Nanobody substitutions against a Phycisphaerales Nudix hydrolase domain protein

An aspartate in a loop rich in glycine and proline was the most distinctive residue of the site studied here, which also included neighbouring strands and helices. The target was a Nudix hydrolase domain-containing protein from Phycisphaerales, possibly a single domain of it, and the binder was a nanobody (VHH). All structures and all shifts in binding came from computation, and none was checked by experiment.

Target sequence: MPKAAPKDIEFIARGLATNRSRLLVCRNRKHGYCYLPGGHIDPGERAAEALAREFLEETGLTIAVGPFLLASENIFAQRNKPKHEFTALFHVEHADGPWPDPVPSLEDKLAFEWIELAALPESGLLPPTTLAWLMAGGPDQPTNSHEATWISDRQND

Starting nanobody: EVQLVESGGGLVQAGGSLRLSCAASGRRLSFPYMGWFRQAPGKERTFVARIGYILGITYYADSVKGRFTISRDNAKNTVYLQMNSLKPEDTAIYYCAATNRRGGLTDFDYWGQGTQVTVSS

Predicted structure:
């Protein structure tokens, strides 16, 4: 039987934060998967505003949202539920000085971790296309493009 | 107006070391890339090293790998080039460069005035 199509397209803002040679990830405590911090963009909200709001809600920290880095589209299944996500990725910095280590979590289900960039291949960072982009050098990779990277992926079944 | 100011050049014997600095000032100092180029007498300017702002990933010309190290201090808007095991063929004017674009390794928008490095045998 064919899988049901996603009912909605979800719009998400996420942040790329670094501290020395480490990358900030959000880890789901129950299931162990990790992803870049952020969350859903509310109707009427700009992506950068959503990202700042989500950081404040989840960590208590105020961020400066920097340049747009990547637009990604991912069509996949999560626990047998079809998903279609659009993500806007921005560089972020801590607004009030150096990043704390660790970054606090205000949500029991989430932890925030600094992972070494050298450990990215073993991190399991989701989605896999974002992980691949980061392993290739992410925003620092040499390209001939003046435009932000666009990635679109659909999981085969 | 963006200004890049190099310092740290000079005369050094072969096998010696120097550390170059480049301070950036002006508008929009979060350059995606900063780097170093050099121009030997009678030759074209060539790439030496580049470092990204966000991940800090470095790229080096083959001729300097293992001897030179690029680093940056984003809080000071400064990039450094540590040059070890210097050879006479490293003699050149060294230029700091920066860009607002994600171009290739040599596609830079802003350039410093250069600092002379002379390596004697």

Residues were numbered sequentially along each chain, with no antibody numbering scheme. Each variant was made from, and compared with, the best design at that point, called the parent sequence. The starting nanobody had no reliably modelled position on the target.

1. L55V + G103Y, in the nanobody's CDR2 and CDR3, gave a predicted loss. One substitution shortened a hydrophobic side chain, and the other put a large ring in place of a flexible glycine. Neither the parent sequence nor the variant could be placed with confidence, so contacts offered no explanation, and the two effects could not be separated. The starting sequence was kept.

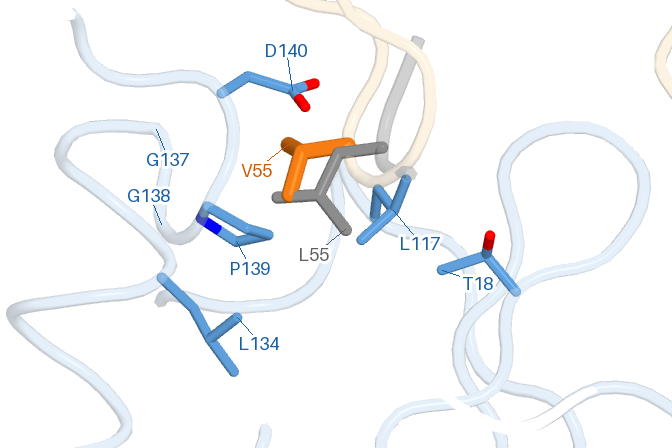
L55V near target T18, L117, L134 and G137 to D140, with the old side chain in gray, the new one in orange and target residues in blue. Dashes in these pictures mark polar contacts in a single prediction; the text goes by what most predictions agree on, which may be fewer bonds.

2. I54Y, in CDR2, raised predicted affinity. With isoleucine the binding mode had been undefined, whereas with tyrosine a credible complex emerged. Y54 packed against target L69 and H91, both on strands, and against P139 in the loop, while its backbone hydrogen-bonded to target T18 and D140. A broad, flat ring suits leucine, histidine and proline surfaces, and it probably bridged the strands and the loop in a way that the shorter, branched isoleucine could not. This variant became the parent sequence.

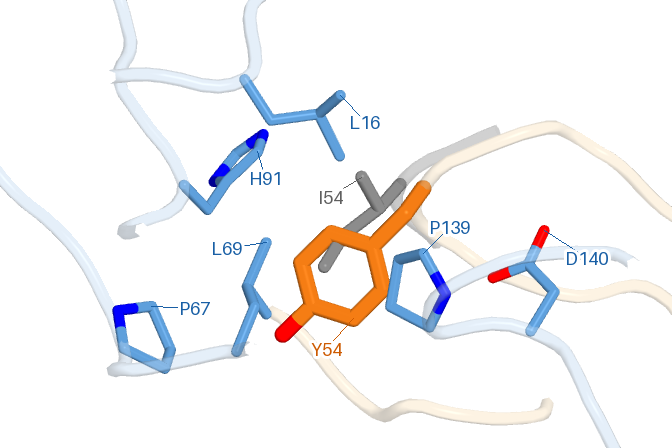
I54Y among target L16, P67, L69, H91, P139 and D140.

3. Y54M ranked lower. The tyrosine's packing on target L69, H91 and P139 gave way to an uncertain placement of the whole nanobody. Methionine is hydrophobic but narrow and flexible, which suggested that this patch needed shape and rigidity as well as a nonpolar surface. Y54 stayed.

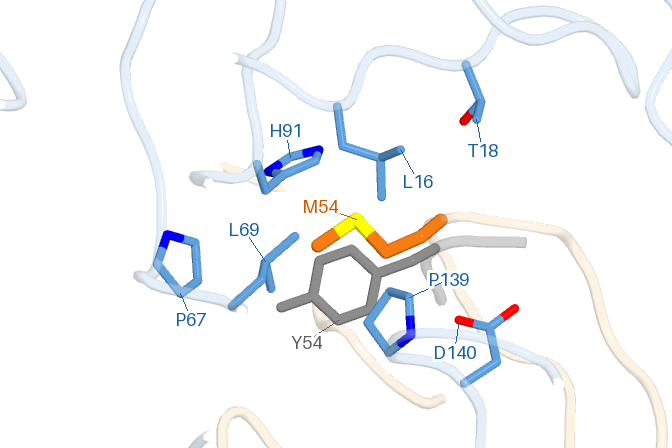
Y54M with target L16, T18, P67, L69, H91, P139 and D140.

4. With Y54I + I57R, predicted binding was weaker. In the parent sequence, I57 of CDR2 lay against target G137 and D140 and made a backbone hydrogen bond to D140. Arginine might in principle have paired with that aspartate, but the variant yielded no trustworthy complex. Returning position 54 to isoleucine undid the earlier gain and could have accounted for the loss unaided, so little was learned about R57. Neither substitution was retained.

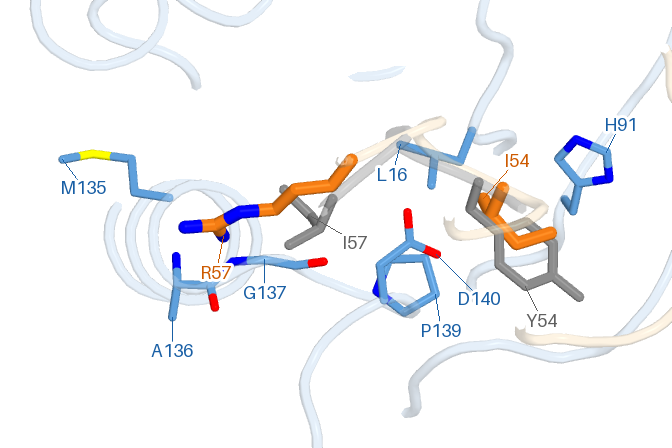
Y54I + I57R beside target L16, H91, M135, A136, G137, P139 and D140.

5. Y54K produced a large predicted loss, and the nanobody no longer had a well-defined position. Lysine offered a thin chain with a charged tip where the ring had covered target L69, H91 and P139. The likely costs were lost packing and the removal of water from a charge on a largely nonpolar patch. The substitution was dropped.

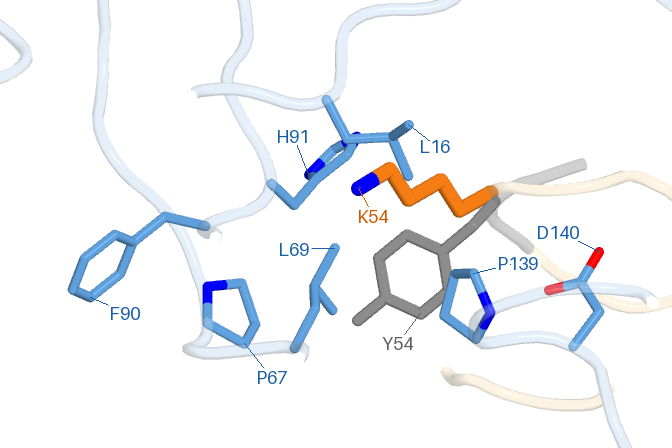
Y54K, with the variant laid onto the earlier design's pose, near target L16, P67, L69, F90, H91, P139 and D140.

6. Y54Q + G103W ranked far lower. Before the change, G103 of CDR3 had only grazed target P142 and T143, and afterwards no contacts could be assigned reliably. Glutamine replaced the ring at 54 with a flexible polar amide, and tryptophan may have crowded a close approach between CDR3 and the target loop. Either could have been responsible, and the parent sequence stood.

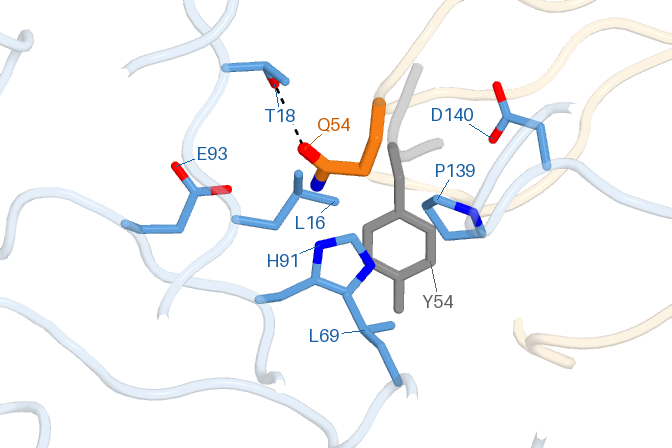
The Y54Q substitution of this pair, with target L16, T18, L69, H91, E93, P139 and D140.

7. L105F left predicted affinity about the same. Neither leucine nor phenylalanine at this CDR3 position made lasting contact with the target, so the added ring apparently had no surface to pack against. L105 was kept.

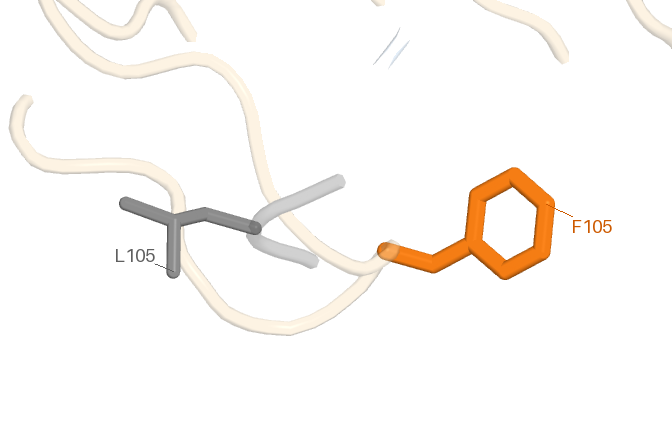
L105F, with the old binder laid onto the new pose and no target residue close enough to be drawn.

8. For Y33R + L55I, the ranking was essentially unchanged. Y33 of CDR1 had packed on target D140 and hydrogen-bonded to the backbone of D140 and Q141, whereas R33 made no persistent contact. At position 55, isoleucine preserved leucine's packing on target L117, G137 and P139 and the backbone bond to D140, giving up L134 while adding packing on D140. Elsewhere, nanobody Y53 came away from target H91, and nanobody R102 from target P139. These contacts appeared dispensable, although opposing effects of the two substitutions could not be excluded. The pair was not carried forward.

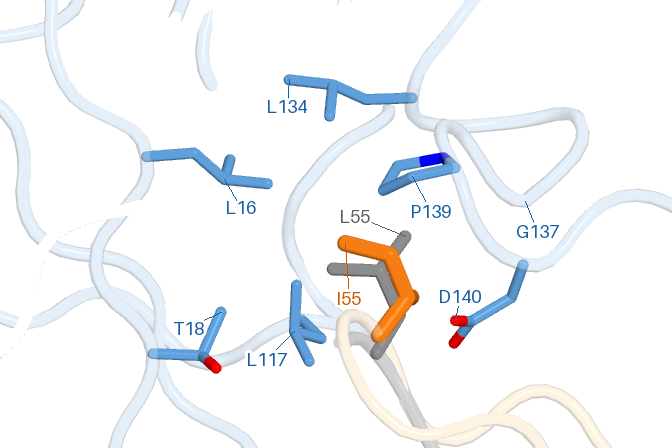
The L55I substitution of this pair, with target L16, T18, L117, L134, G137, P139 and D140.

9. Y53F + Y54I lowered predicted affinity. Y53 of CDR2 had packed on target H91, hydrogen-bonded to E93 and reached D140 through its backbone. Phenylalanine lacked the hydroxyl suited to bonding with E93, but the variant also lacked the ring at 54, and its docking was unresolved. As in variant 4, the reversion to isoleucine was a sufficient possible cause, so the worth of the hydroxyl remained open. Both tyrosines stayed.

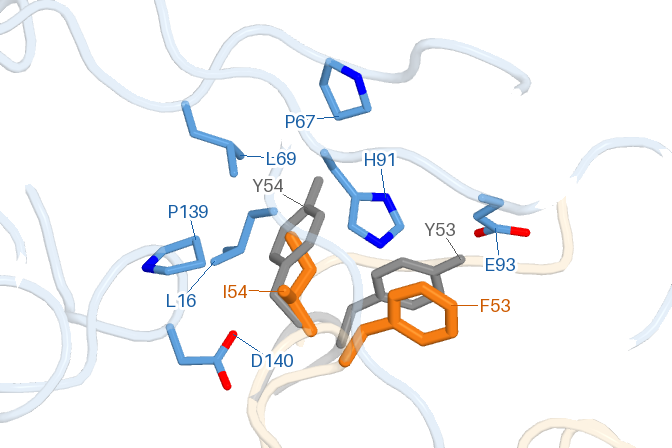
Y53F + Y54I with target L16, P67, L69, H91, E93, P139 and D140.

10. Predicted binding was much weaker with G52I. The glycine had made only glancing contact with target D140, yet replacing it left no dependable model of the complex. It immediately preceded the stretch of CDR2 whose backbone bonded to that aspartate, so a branched side chain may have blocked the approach or distorted the turn. A residue with little contact of its own could evidently still matter, and G52 was retained.

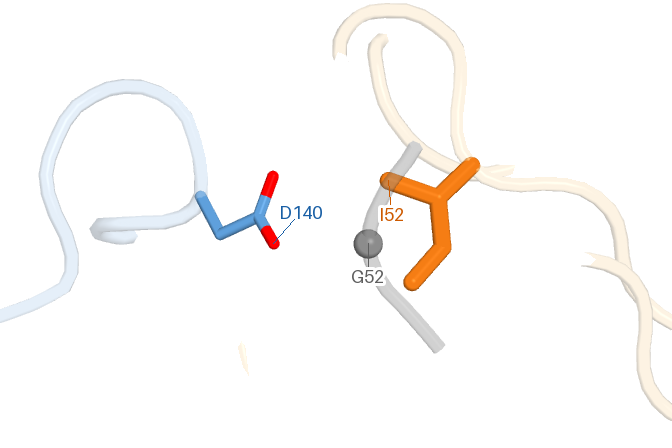
G52I next to target D140.

11. Y33R, now on its own, made no appreciable difference to predicted binding. The tyrosine's packing on target D140 and its bonds to the backbone of D140 and Q141 were reduced to a light touch on Q141, while nanobody L105 gained packing on target P142. Arginine formed no salt bridge with the nearby aspartate. Together with variant 8, this suggested that Y33 was not essential and, indirectly, that L55I had been close to neutral. The parent sequence was unchanged.

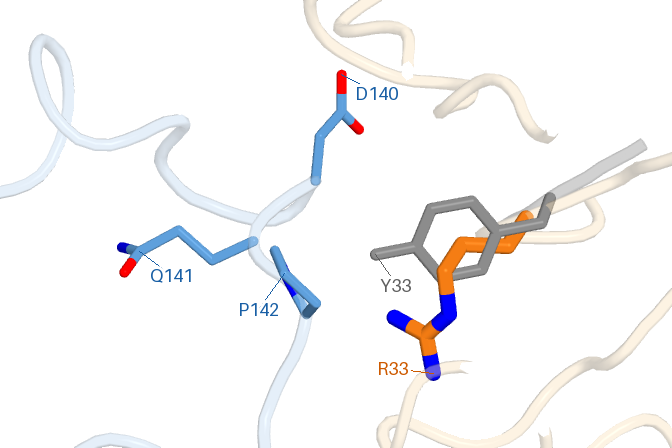
Y33R beside target D140, Q141 and P142.

12. G52S + Y54H brought a large predicted loss, with no convincing placement on the target. Serine added a small side chain where glycine had skirted target D140. Histidine kept an aromatic ring at 54, but one smaller and more polar than tyrosine's, probably a poorer cover for L69, H91 and P139. Both positions had already proved sensitive, so the loss could not be assigned to either, and the variant was set aside.

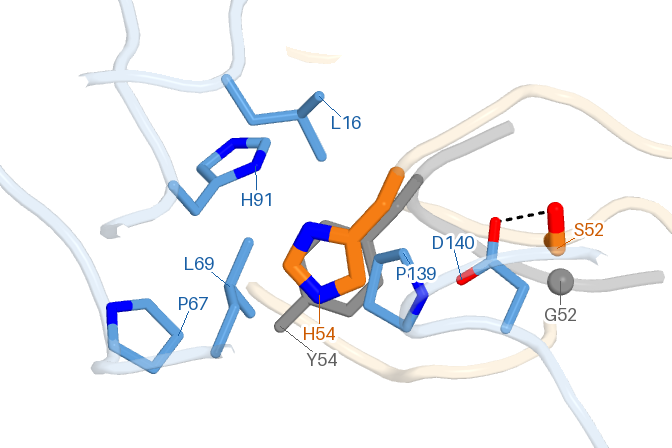
G52S + Y54H with target L16, P67, L69, H91, P139 and D140.

13. Y54N ranked far lower and again left the binding mode undetermined. Asparagine is short and polar, and was unlikely to span target L69, H91 and P139. Among the single substitutions at 54, nonpolar methionine had cost less than lysine or asparagine, consistent with a patch that preferred hydrophobic surface and was best filled by a large ring. Y54 was kept.

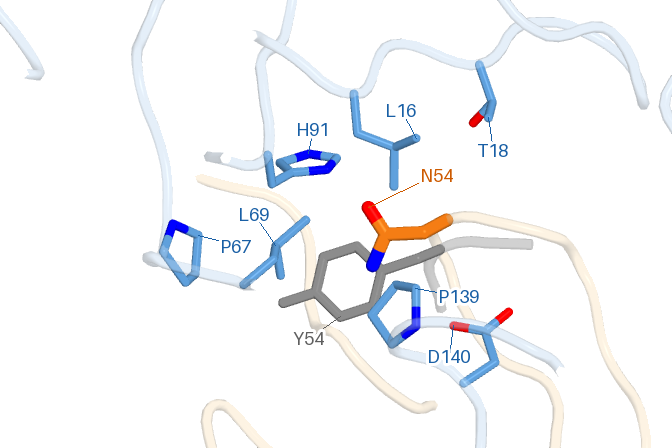
Y54N among target L16, T18, P67, L69, H91, P139 and D140.

14. Y53R + I57V gave a large predicted gain. R53 exchanged the tyrosine's packing on target H91 and hydrogen bond to E93 for a salt bridge with E93, and kept the backbone bond to D140. V57, a little smaller than isoleucine, retained the packing on G137 and D140 and its own backbone bond to D140.

The surrounding contacts shifted too. Nanobody R50 gained a hydrogen bond to the backbone of target D140, and both R50 and Y59 packed on P142, while Y33 lost its bond to the D140 backbone and L55 left target L117. Charge pairing with E93 was a plausible source of the gain, but valine may also have let the nanobody settle against the loop, and neither substitution was tested alone. Both entered the parent sequence.

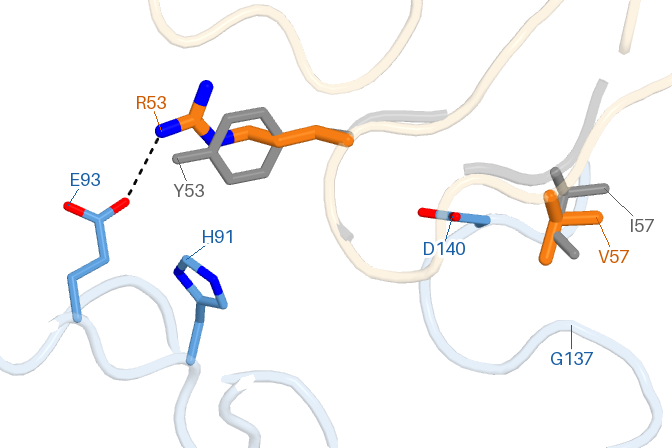
Y53R + I57V with target H91, E93, G137 and D140.

15. After V57N, predicted affinity was much lower. Asparagine kept the backbone bond and the packing with target D140 but lost the packing on G137. Nanobody R50 also lost its bond to the D140 backbone and its contact with P142, and the main-chain hydrogen bond between nanobody G104 and target T143 disappeared. A compact nonpolar side chain against G137, whether valine or isoleucine, therefore seemed to help seat the nanobody along the loop in a way that a polar amide did not. V57 stayed.

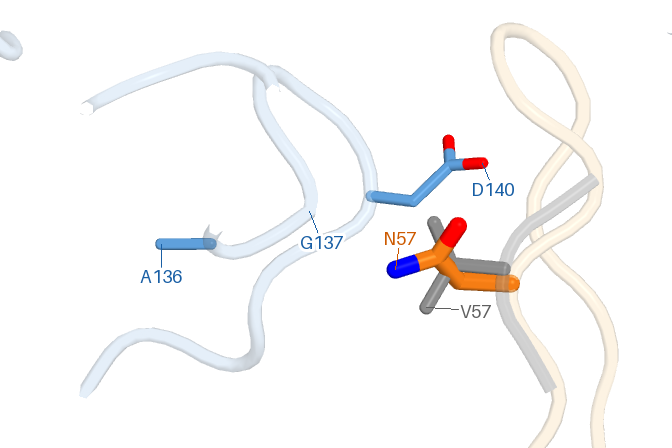
V57N beside target A136, G137 and D140.

16. F31L, in CDR1, ranked higher. Neither phenylalanine nor leucine was in sustained contact with the target, so the contacts did not explain the gain. An indirect effect on the shape of the nanobody's loops was possible but not demonstrated. The substitution was carried forward.

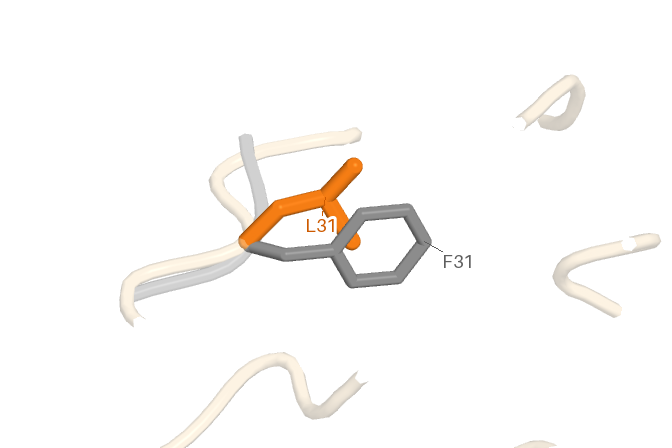
F31L, with no target residue close enough to be drawn.

The best design overall was variant 16, carrying F31L + Y53R + I54Y + I57V relative to the start. It ranked far higher than the starting nanobody, and its predicted interface was of moderate confidence.

Final nanobody: EVQLVESGGGLVQAGGSLRLSCAASGRRLSLPYMGWFRQAPGKERTFVARIGRYLGVTYYADSVKGRFTISRDNAKNTVYLQMNSLKPEDTAIYYCAATNRRGGLTDFDYWGQGTQVTVSS

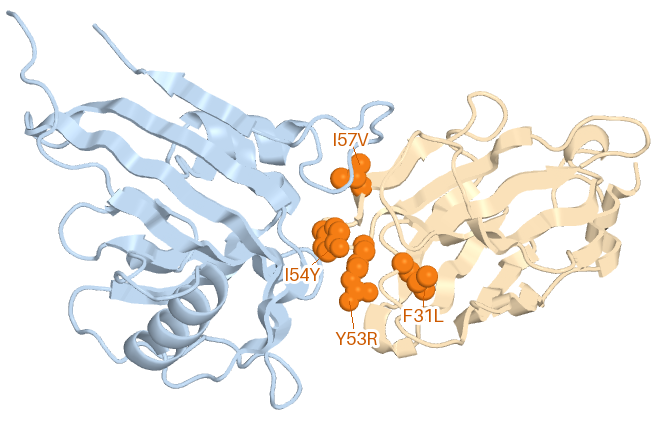
The whole final complex, with the target in pale blue, the nanobody in pale orange and the side chains that differ from the start as orange spheres.

The predictions favored a binder whose CDR2 wrapped around target D140, with backbone hydrogen bonds from nanobody positions 53 to 57 and glycine at 52 apparently leaving room for them. On the side chains, they favored tyrosine at 54 across target L69, H91 and P139, and arginine at 53 facing E93 together with a small hydrophobic valine at 57 against G137. Leucine at 55 covered G137 and P139, and isoleucine seemed acceptable there. Further along the target loop, nanobody R50, Y59 and L105 packed on P142, and G103 and G104 bonded main chain to main chain with T143. Position 33 tolerated arginine, and leucine was preferred to phenylalanine at 31 for reasons that stayed unclear.

The predictions disfavored every tested replacement of Y54, especially polar or charged ones, as well as bulk at 52 and asparagine at 57. Large rings at 103 appeared only in lower-ranking pairs and remained suspect, while an extra ring at 105, with no surface to meet, brought no predicted benefit.